Reading a two-helix binder against a DUF1360 domain, one variant at a time

The target is a DUF1360 domain-containing protein, and the sequence shown may be only one domain of it.

Target sequence: MDPVVFLLSLGAICRITRFITKDVLAAGLRTWVADHFGDESRPAYLVTCGWCTGIWASASVVPLAFLAGDTTVFRAVAMVLTLSYLVGLASTWLD

The binder is a 64-residue miniprotein, the first baseline.

Starting design: PPHEFEREPMIELDTIFRSQLIALADRLEAAKAKSPKDAPKMQAIIDIINLMATATEADIEAQQ

Predicted structure:
Amino acid sequence: MDPVVFLLSLGAICRITRFITKDVLAAGLRTWVADHFGDESRPAYLVTCGWCTGIWASASVVPLAFLAGDTTVFRAVAMVLTLSYLVGLASTWLD
Amino acid sequence: PPHEFEREPMIELDTIFRSQLIALADRLEAAKAKSPKDAPKMQAIIDIINLMATATEADIEAQQ
């Protein structure tokens, strides 16, 4: 695997995990899962636990990186996700 | 796999990404001087950003 593809995949996985587990935009998903399966169900833990969601995000992104890592579309999407994540991490200190 | 006539858009994409990474690292370096409590955490993030920029630069050079 090309080093740049690996680093982009890592950034994308981190951004997706943060989106699902902590972002306000995904709060509707988390609420729906809790309502449908119960607050203490395994699906509710899956969408709120960064470690758990991170495993599933990795299982989705890593095969895509091997199959489509050379494509401009994959790289552009992964770059947007990586930059979004890095800016989010840095925002505590920049504002 | 990239062909020669398809490399120009990918090189421009990589160049923009590298520029954004460098700009962010520069901003974090300046902020690190003002936040000595968090400097080790900030340095780790700066190191990751610089690693990505170096990898992107190497990728640009390989495509030329």
């Amino acid at each position: 695997m090309d080093p740049v593809v690996f680093l982009l995949s890592l950034g994308a996985i981190c951004r997706i995990t943060r989106f699902i587990t902590k972002d306000v935009l995904a709060a509707g998903l988390r609420t729906w899962v809790a309502d449908h399966f119960g607050d203490e169900s395994r699906p509710a833990y899956l969408v709120t636990c960064g470690w758990c969601t991170g495993i599933w995000a990795s299982a989705s992104v890593v095969p895509l990186a091997f199959l489509a890592g050379d494509t401009t579309v994959f790289r552009a999407v992964a770059m947007v996700l990586t930059l979004s994540y890095l800016v989010g991490l840095a925002s505590t200190w920049l504002d | 796999p990239p062909h020669e006539f398809e490399r120009e858009p990918m090189i421009e994409l990589d160049t923009i990404f590298r520029s954004q990474l460098i700009a962010l690292a520069d901003r974090l370096e300046a902020a690190k001087a003002k936040s000595p409590k968090d400097a080790p955490k900030m340095q780790a993030i700066i190191d990751i950003i610089n690693l990505m920029a170096t990898a992107t630069e190497a990728d640009i050079e390989a495509q030329q």

Two binder helices lie against target helices lined mostly with greasy side chains. On helix 1, M10 and L13 sit near the target's R75 and M79, F17 reaches L8, M79 and L83, and L24, R27 and L28 continue toward L94. On helix 2, D38, M42 and I45 gather around the target's W93, I49 meets L86, L51 and M52 meet L7, and D59 pairs its charge with R75 while sitting close to the like-charged D2. These structures, and every effect on binding described below, are computed, not measured in an experiment.

What happens with L13Y, I45V and M52S together? In the baseline, L13 on helix 1 touches the target's R75, A76 and M79. On helix 2, I45 lies against W93, and M52 against L7 and T82.

Prediction: this variant scores far below the baseline, which stays unchanged. The model gives no reliable docked arrangement, so there are no new contacts to compare. One possible reason is that serine is too small and polar to replace M52 beside L7, but the three substitutions cannot be separated.

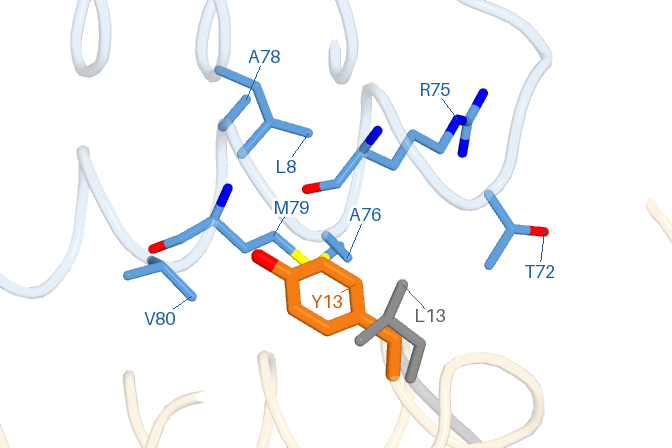
L13Y laid onto the earlier design's pose, with the old side chain gray, the new one orange and target residues including R75, A76 and M79 blue. Throughout, dashed lines are the polar contacts of just the one model drawn; the text counts only contacts that most of the models share.

Now take F17L, K41F and M52R. F17, on helix 1, touches the target's L8, M79 and L83. K41, on helix 2, has no steady contact, and M52 touches L7 and T82. Does the interface tolerate this set?

Prediction: the variant is strongly disfavored by the calculation, and the baseline is kept. Again no trustworthy placement emerges. Arginine brings a positive charge to the greasy surroundings of L7, which may contribute, though F17L could matter as much.

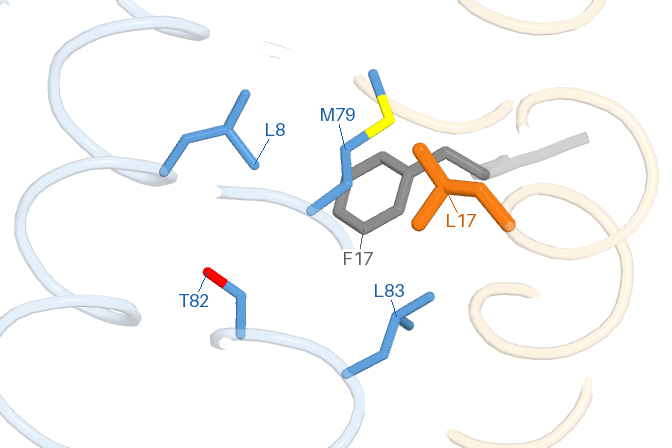
F17L beside the target's L8, M79, T82 and L83.

What if F17 keeps its ring but gains a hydroxyl? This variant combines F17Y with D38F and A55M. D38 both touches W93 and hydrogen-bonds to it, while A55, further along helix 2, touches the target's V4.

Prediction: the score is about level with the baseline, which does not change. Y17 keeps the contacts with L8, M79 and L83. F38 still lies against W93 but without the hydrogen bond, and M55 reaches P3 and L7 instead of V4, while L51 and M52 lose their contact with L7. A likely reading is that tyrosine, being aromatic and close in size to phenylalanine, fills much the same space.

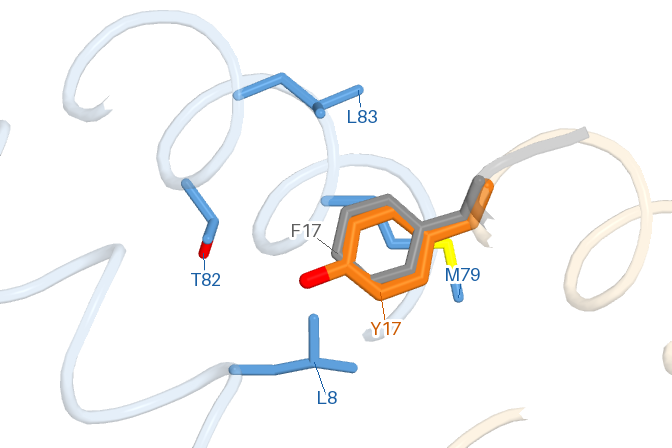
F17Y beside the target's L8, M79, T82 and L83.

How do L13Y, M42V and D59E fare as a set? L13 touches R75, A76 and M79, and M42 lies against W93. D59 touches V4 and forms a salt bridge with R75, despite the nearby negative charge of D2.

Prediction: the modelled interaction gets much weaker, so the baseline stands. The binder has no dependable position on the target. D59E preserves the negative charge, so losing that charge cannot be the explanation; the larger, more polar Y13 is one suspect among three.

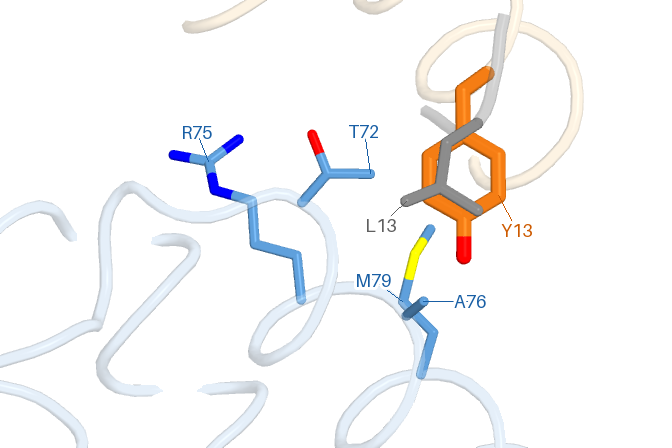
L13Y beside the target's T72, R75, A76 and M79.

Consider L13F, F17K and I49A. The first two sit on helix 1, where L13 meets R75, A76 and M79 and F17 meets L8, M79 and L83. I49, on helix 2, touches L86. Can the baseline absorb all three?

Prediction: it is inferior by a wide margin, and nothing is carried forward. The modelled complex does not settle. Lysine puts a charge where F17 had a greasy ring, a plausible source of trouble, although I49A also removes bulk.

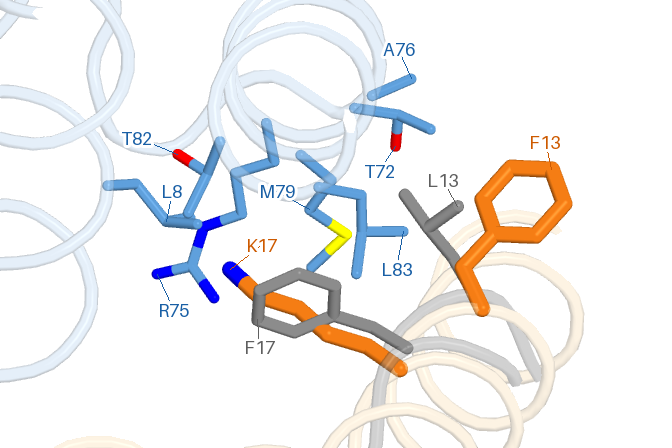
L13F and F17K laid onto the earlier design's pose, near target residues including L8, R75, M79 and L83.

Would a branched greasy side chain serve in place of the F17 ring? Here F17I comes with D38N and I45T. F17 touches L8, M79 and L83, D38 touches and hydrogen-bonds to W93, and I45 also lies against W93.

Prediction: binding is predicted to weaken greatly, and the baseline remains. No confident interface can be read from the model. Isoleucine is greasy but lacks an aromatic ring, which may leave the F17 site poorly filled; the two changes near W93 are equally open to blame.

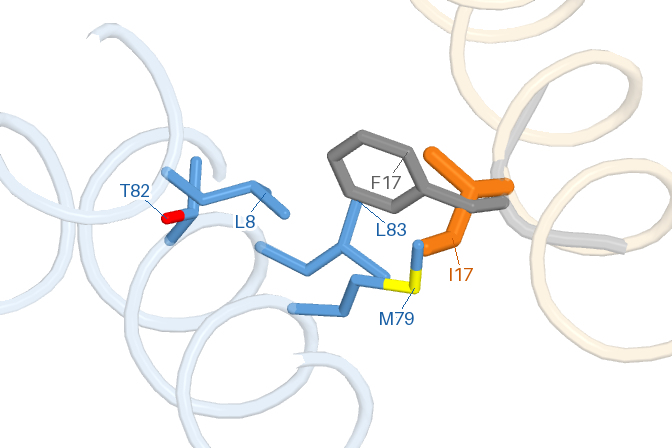
F17I laid onto the earlier design's pose, beside the target's L8, M79, T82 and L83.

What becomes of the interface with F17G, R27I and M52L? F17 contacts L8, M79 and L83, R27 on helix 1 touches L94, and M52 touches L7 and T82.

Prediction: the variant scores far below the baseline, which is retained. The target and binder have no reliable modelled fit. Glycine has no side chain to cover the surface that F17 covers, probably a serious loss, but this combination does not prove it.

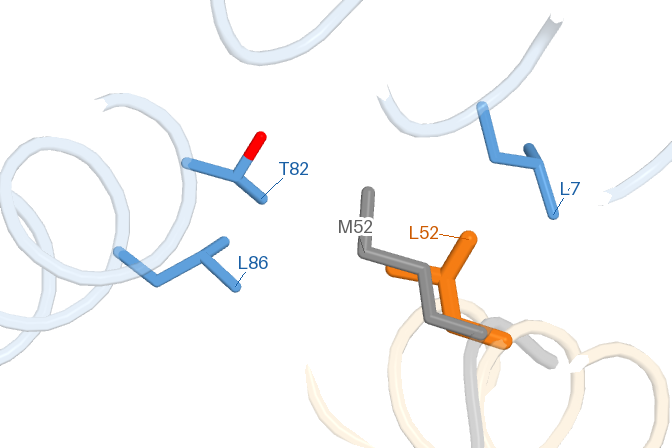
M52L laid onto the earlier design's pose, beside the target's L7, T82 and L86.

Suppose three helix 1 positions change at once: L13F, F17Y and L24I. L13 touches R75, A76 and M79, F17 touches L8, M79 and L83, and L24 touches L86 and V87. Is the greasy character enough?

Prediction: the calculation strongly disfavors this variant, leaving the baseline as it is. Its docked position is not dependable. F17Y held level in an earlier set, so it is not an obvious culprit; the larger ring of F13 may crowd its site, though L24I is also present.

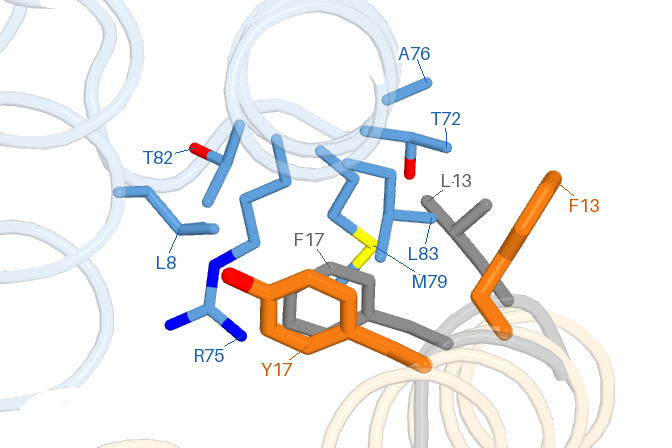
L13F and F17Y near target residues including L8, R75, A76, M79 and L83.

What do A31K, I45L and M52Y do together? A31, near the end of helix 1, touches W93. Across on helix 2, I45 touches W93 too, and M52 touches L7 and T82.

Prediction: this variant is superior by the score, and all three substitutions join the baseline. K31 now touches L94, L45 reaches L89 and A90 as well as W93, and F17 gains T82. Y52 keeps L7 and T82 and hydrogen-bonds to the backbone of L7 and G11. Its ring and hydroxyl plausibly supply both greasy contact and polar pairing, but the gain belongs to the set.

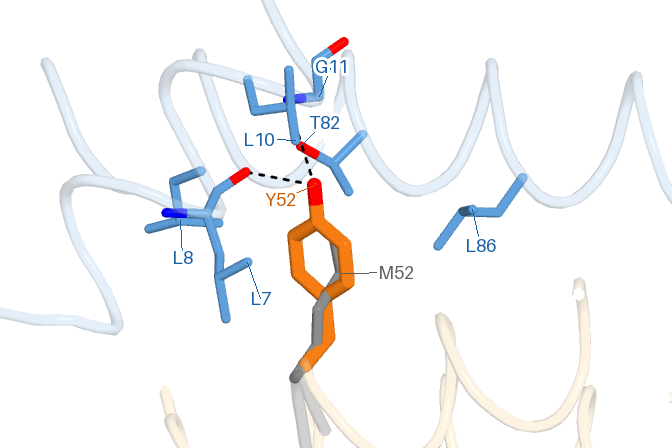
M52Y near target residues including L7, G11, T82 and L86.

With K31, L45 and Y52 in place, what does L24K do alone? L24 sits on helix 1 against the target's L86 and V87.

Prediction: the modelled interaction gets weaker, and L24 stays in the baseline. K24 touches L83 and V87, and M42 gains L94. Elsewhere, F17 loses T82, R27 loses L94 and L28 loses A90. A charged group among greasy neighbors is a likely cost in this setting.

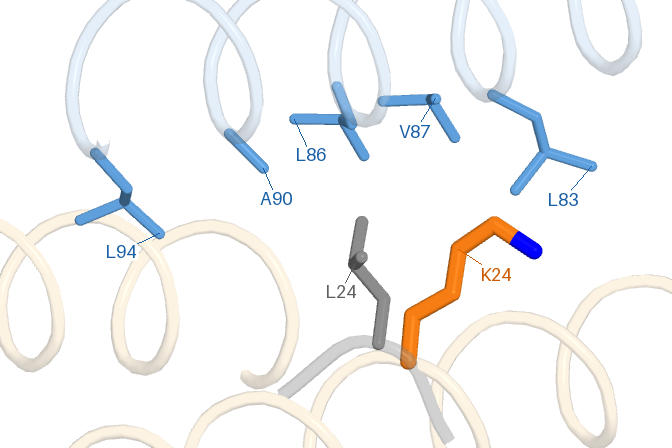
L24K near the target's L83, L86, V87, A90 and L94.

Next comes D14Q by itself. D14, on helix 1, only grazes the target's R75 and M79. Does an uncharged side chain of similar size change the score?

Prediction: hardly at all, so D14 remains in the baseline. Q14 makes fuller contact with M79, and L24 gains A90, but L13 loses R75, L21 loses L83 and A55 loses V4. Gains and losses may roughly offset one another.

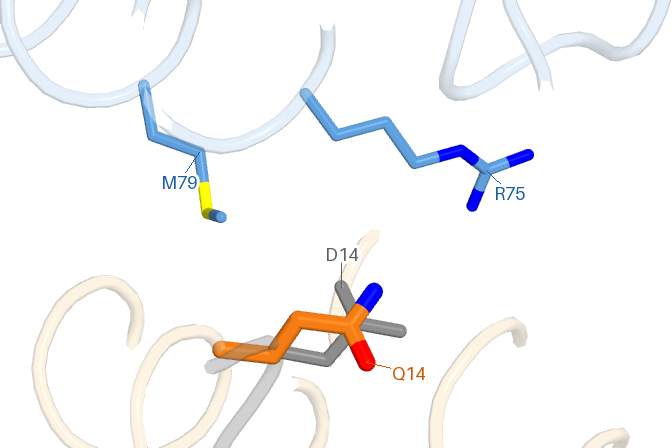
D14Q beside the target's R75 and M79.

What happens when L24K returns alongside P1S and K41P? P1 lies in the loop before helix 1 and has no steady target contact. L24 touches L86 and V87, and K41 now touches W93 from helix 2.

Prediction: the variant scores above the baseline, and S1, K24 and P41 are all carried forward. S1 still has no steady contact, K24 keeps V87, and P41 stays against W93. R27 hydrogen-bonds to the backbone of L94 and L28 gains W93, while D38 loses its hydrogen bond to W93 and I49 loses L86. L24K does worse alone, so its effect seems to depend on context; the contacts do not show which partner matters.

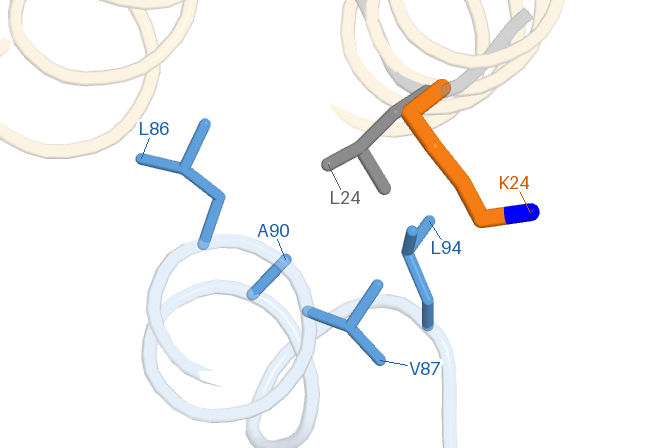
L24K near the target's L86, V87, A90 and L94.

How does helix 2 respond to I49V, L51E and D59S? I49 only brushes L86, L51 lies against L7, and D59 touches V4 and forms its salt bridge with R75, with D2 close by.

Prediction: it is inferior by the score, and the baseline holds. V49 still brushes L86, and E51 has only a slight contact with L7. S59 keeps V4 and hydrogen-bonds to R75, and D14 forms a salt bridge with R75. M10 loses T72, K24 loses V87 and L28 loses A90. A charged E51 is probably a poor match for greasy L7, but its share of the loss is unresolved.

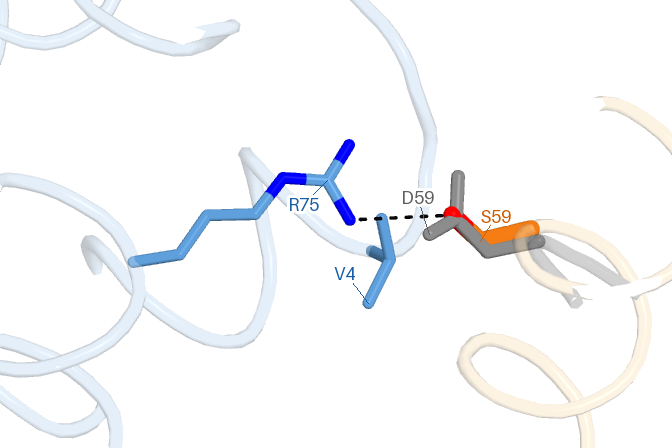
D59S beside the target's V4 and R75.

Is D14Q any different now that S1, K24 and P41 are in the baseline? D14 again only skims R75 and M79.

Prediction: this time the substitution is favored by the calculation, and Q14 enters the baseline. Q14 settles against M79, M10 gains M79 and Y52 gains L86. L13 loses R75, R27 loses its hydrogen bond to the backbone of L94, and A55 loses V4. An uncharged side chain may suit M79 better, but the contacts do not explain why the benefit appears only in this setting.

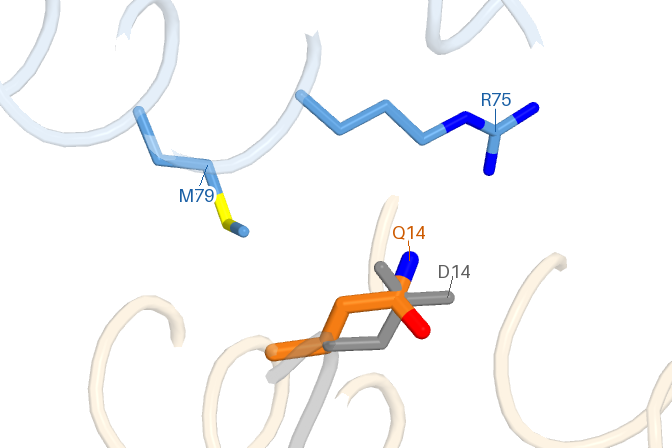
D14Q beside the target's R75 and M79, in the later baseline.

What follows from M10L, K31W and L51K? M10 touches T72, R75 and M79 from helix 1, K31 touches W93, and L51 on helix 2 touches L7.

Prediction: binding is predicted to weaken greatly, and the baseline is unchanged. No reliable arrangement remains to inspect. Lysine at 51 sets a charge against greasy L7, a possible contributor, though neither of the other substitutions can be cleared.

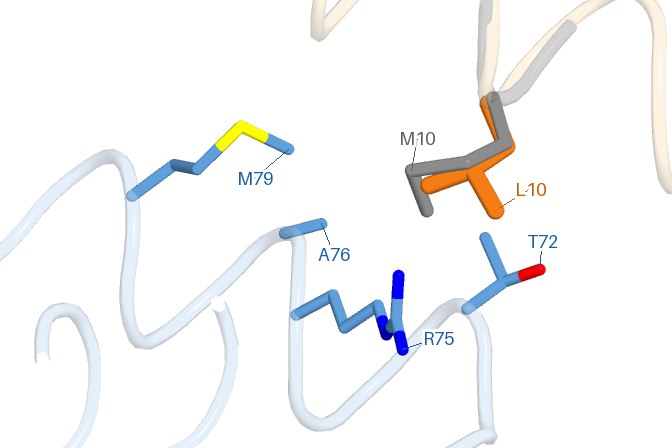
M10L laid onto the earlier design's pose, beside the target's T72, R75, A76 and M79.

Would an aromatic ring at position 41 make more of W93? The single substitution is P41F, on helix 2, where P41 lies against that tryptophan.

Prediction: the score stays about the same, and P41 is kept. F41 makes only a light contact with W93. R27 regains its hydrogen bond to the backbone of L94 and D38 regains the one to W93, but K31 loses W93. These mixed changes fit a neutral result, and a bigger ring evidently does not guarantee more contact.

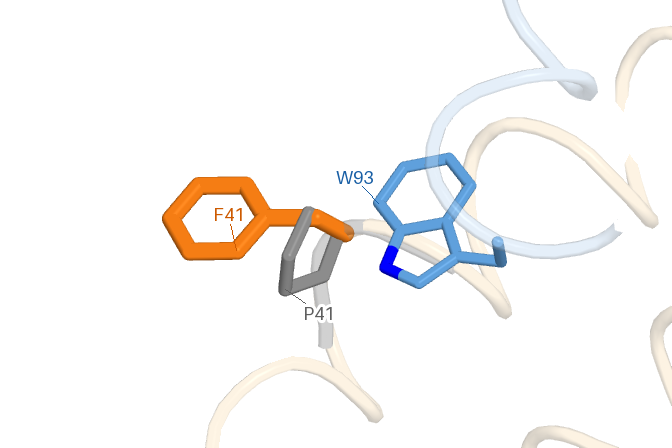
P41F beside the target's W93.

The best design overall is therefore the baseline with P1S, D14Q, L24K, A31K, K41P, I45L and M52Y. It is predicted to be far better than the start, with a confident modelled interface.

Final design: SPHEFEREPMIELQTIFRSQLIAKADRLEAKKAKSPKDAPPMQALIDIINLYATATEADIEAQQ

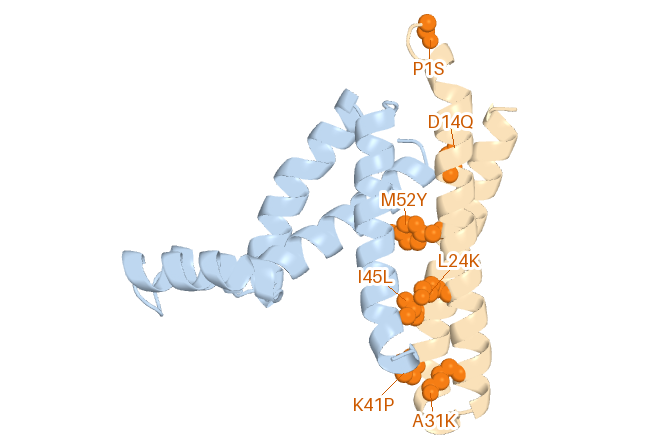
The whole final complex, target pale blue and binder pale orange, with the side chains that differ from the start as orange spheres.

What does this target want from a binder? The predictions favor a largely greasy interface along both helices. On helix 1, F17 is central, covering L8, M79, T82 and L83. Tyrosine is tolerated there in one set, whereas every set with leucine, isoleucine, lysine or glycine fails badly, which points to an aromatic ring without proving it. L13 is best left as leucine on present evidence, since each set with a larger ring there does poorly. M10 and Q14 add contact around M79, and L28 reaches A90, W93 and L94.

On helix 2, the predictions favor leucine at 45 for L89, A90 and W93, and tyrosine at 52, which joins greasy contact with L7, T82 and L86 to hydrogen bonds with the backbone of L7 and G11. Both arrived in one favorable set, so their separate worth is unknown. L51 should stay greasy against L7, as both sets that place a charge there lose. D59 is worth keeping for its salt bridge with R75, though the variants that change it also change other positions.

Some positions depend on their surroundings. Lysine at 24 is unfavorable alone but acceptable with S1 and P41, and glutamine at 14 helps only in the later baseline. Around W93, the hydrogen bond from D38 appears dispensable, and P41 and F41 score alike. The main things to avoid are charged or very small side chains where F17, L51 and Y52 meet the greasy surface, and the assumption that a substitution keeps its value when its neighbors change.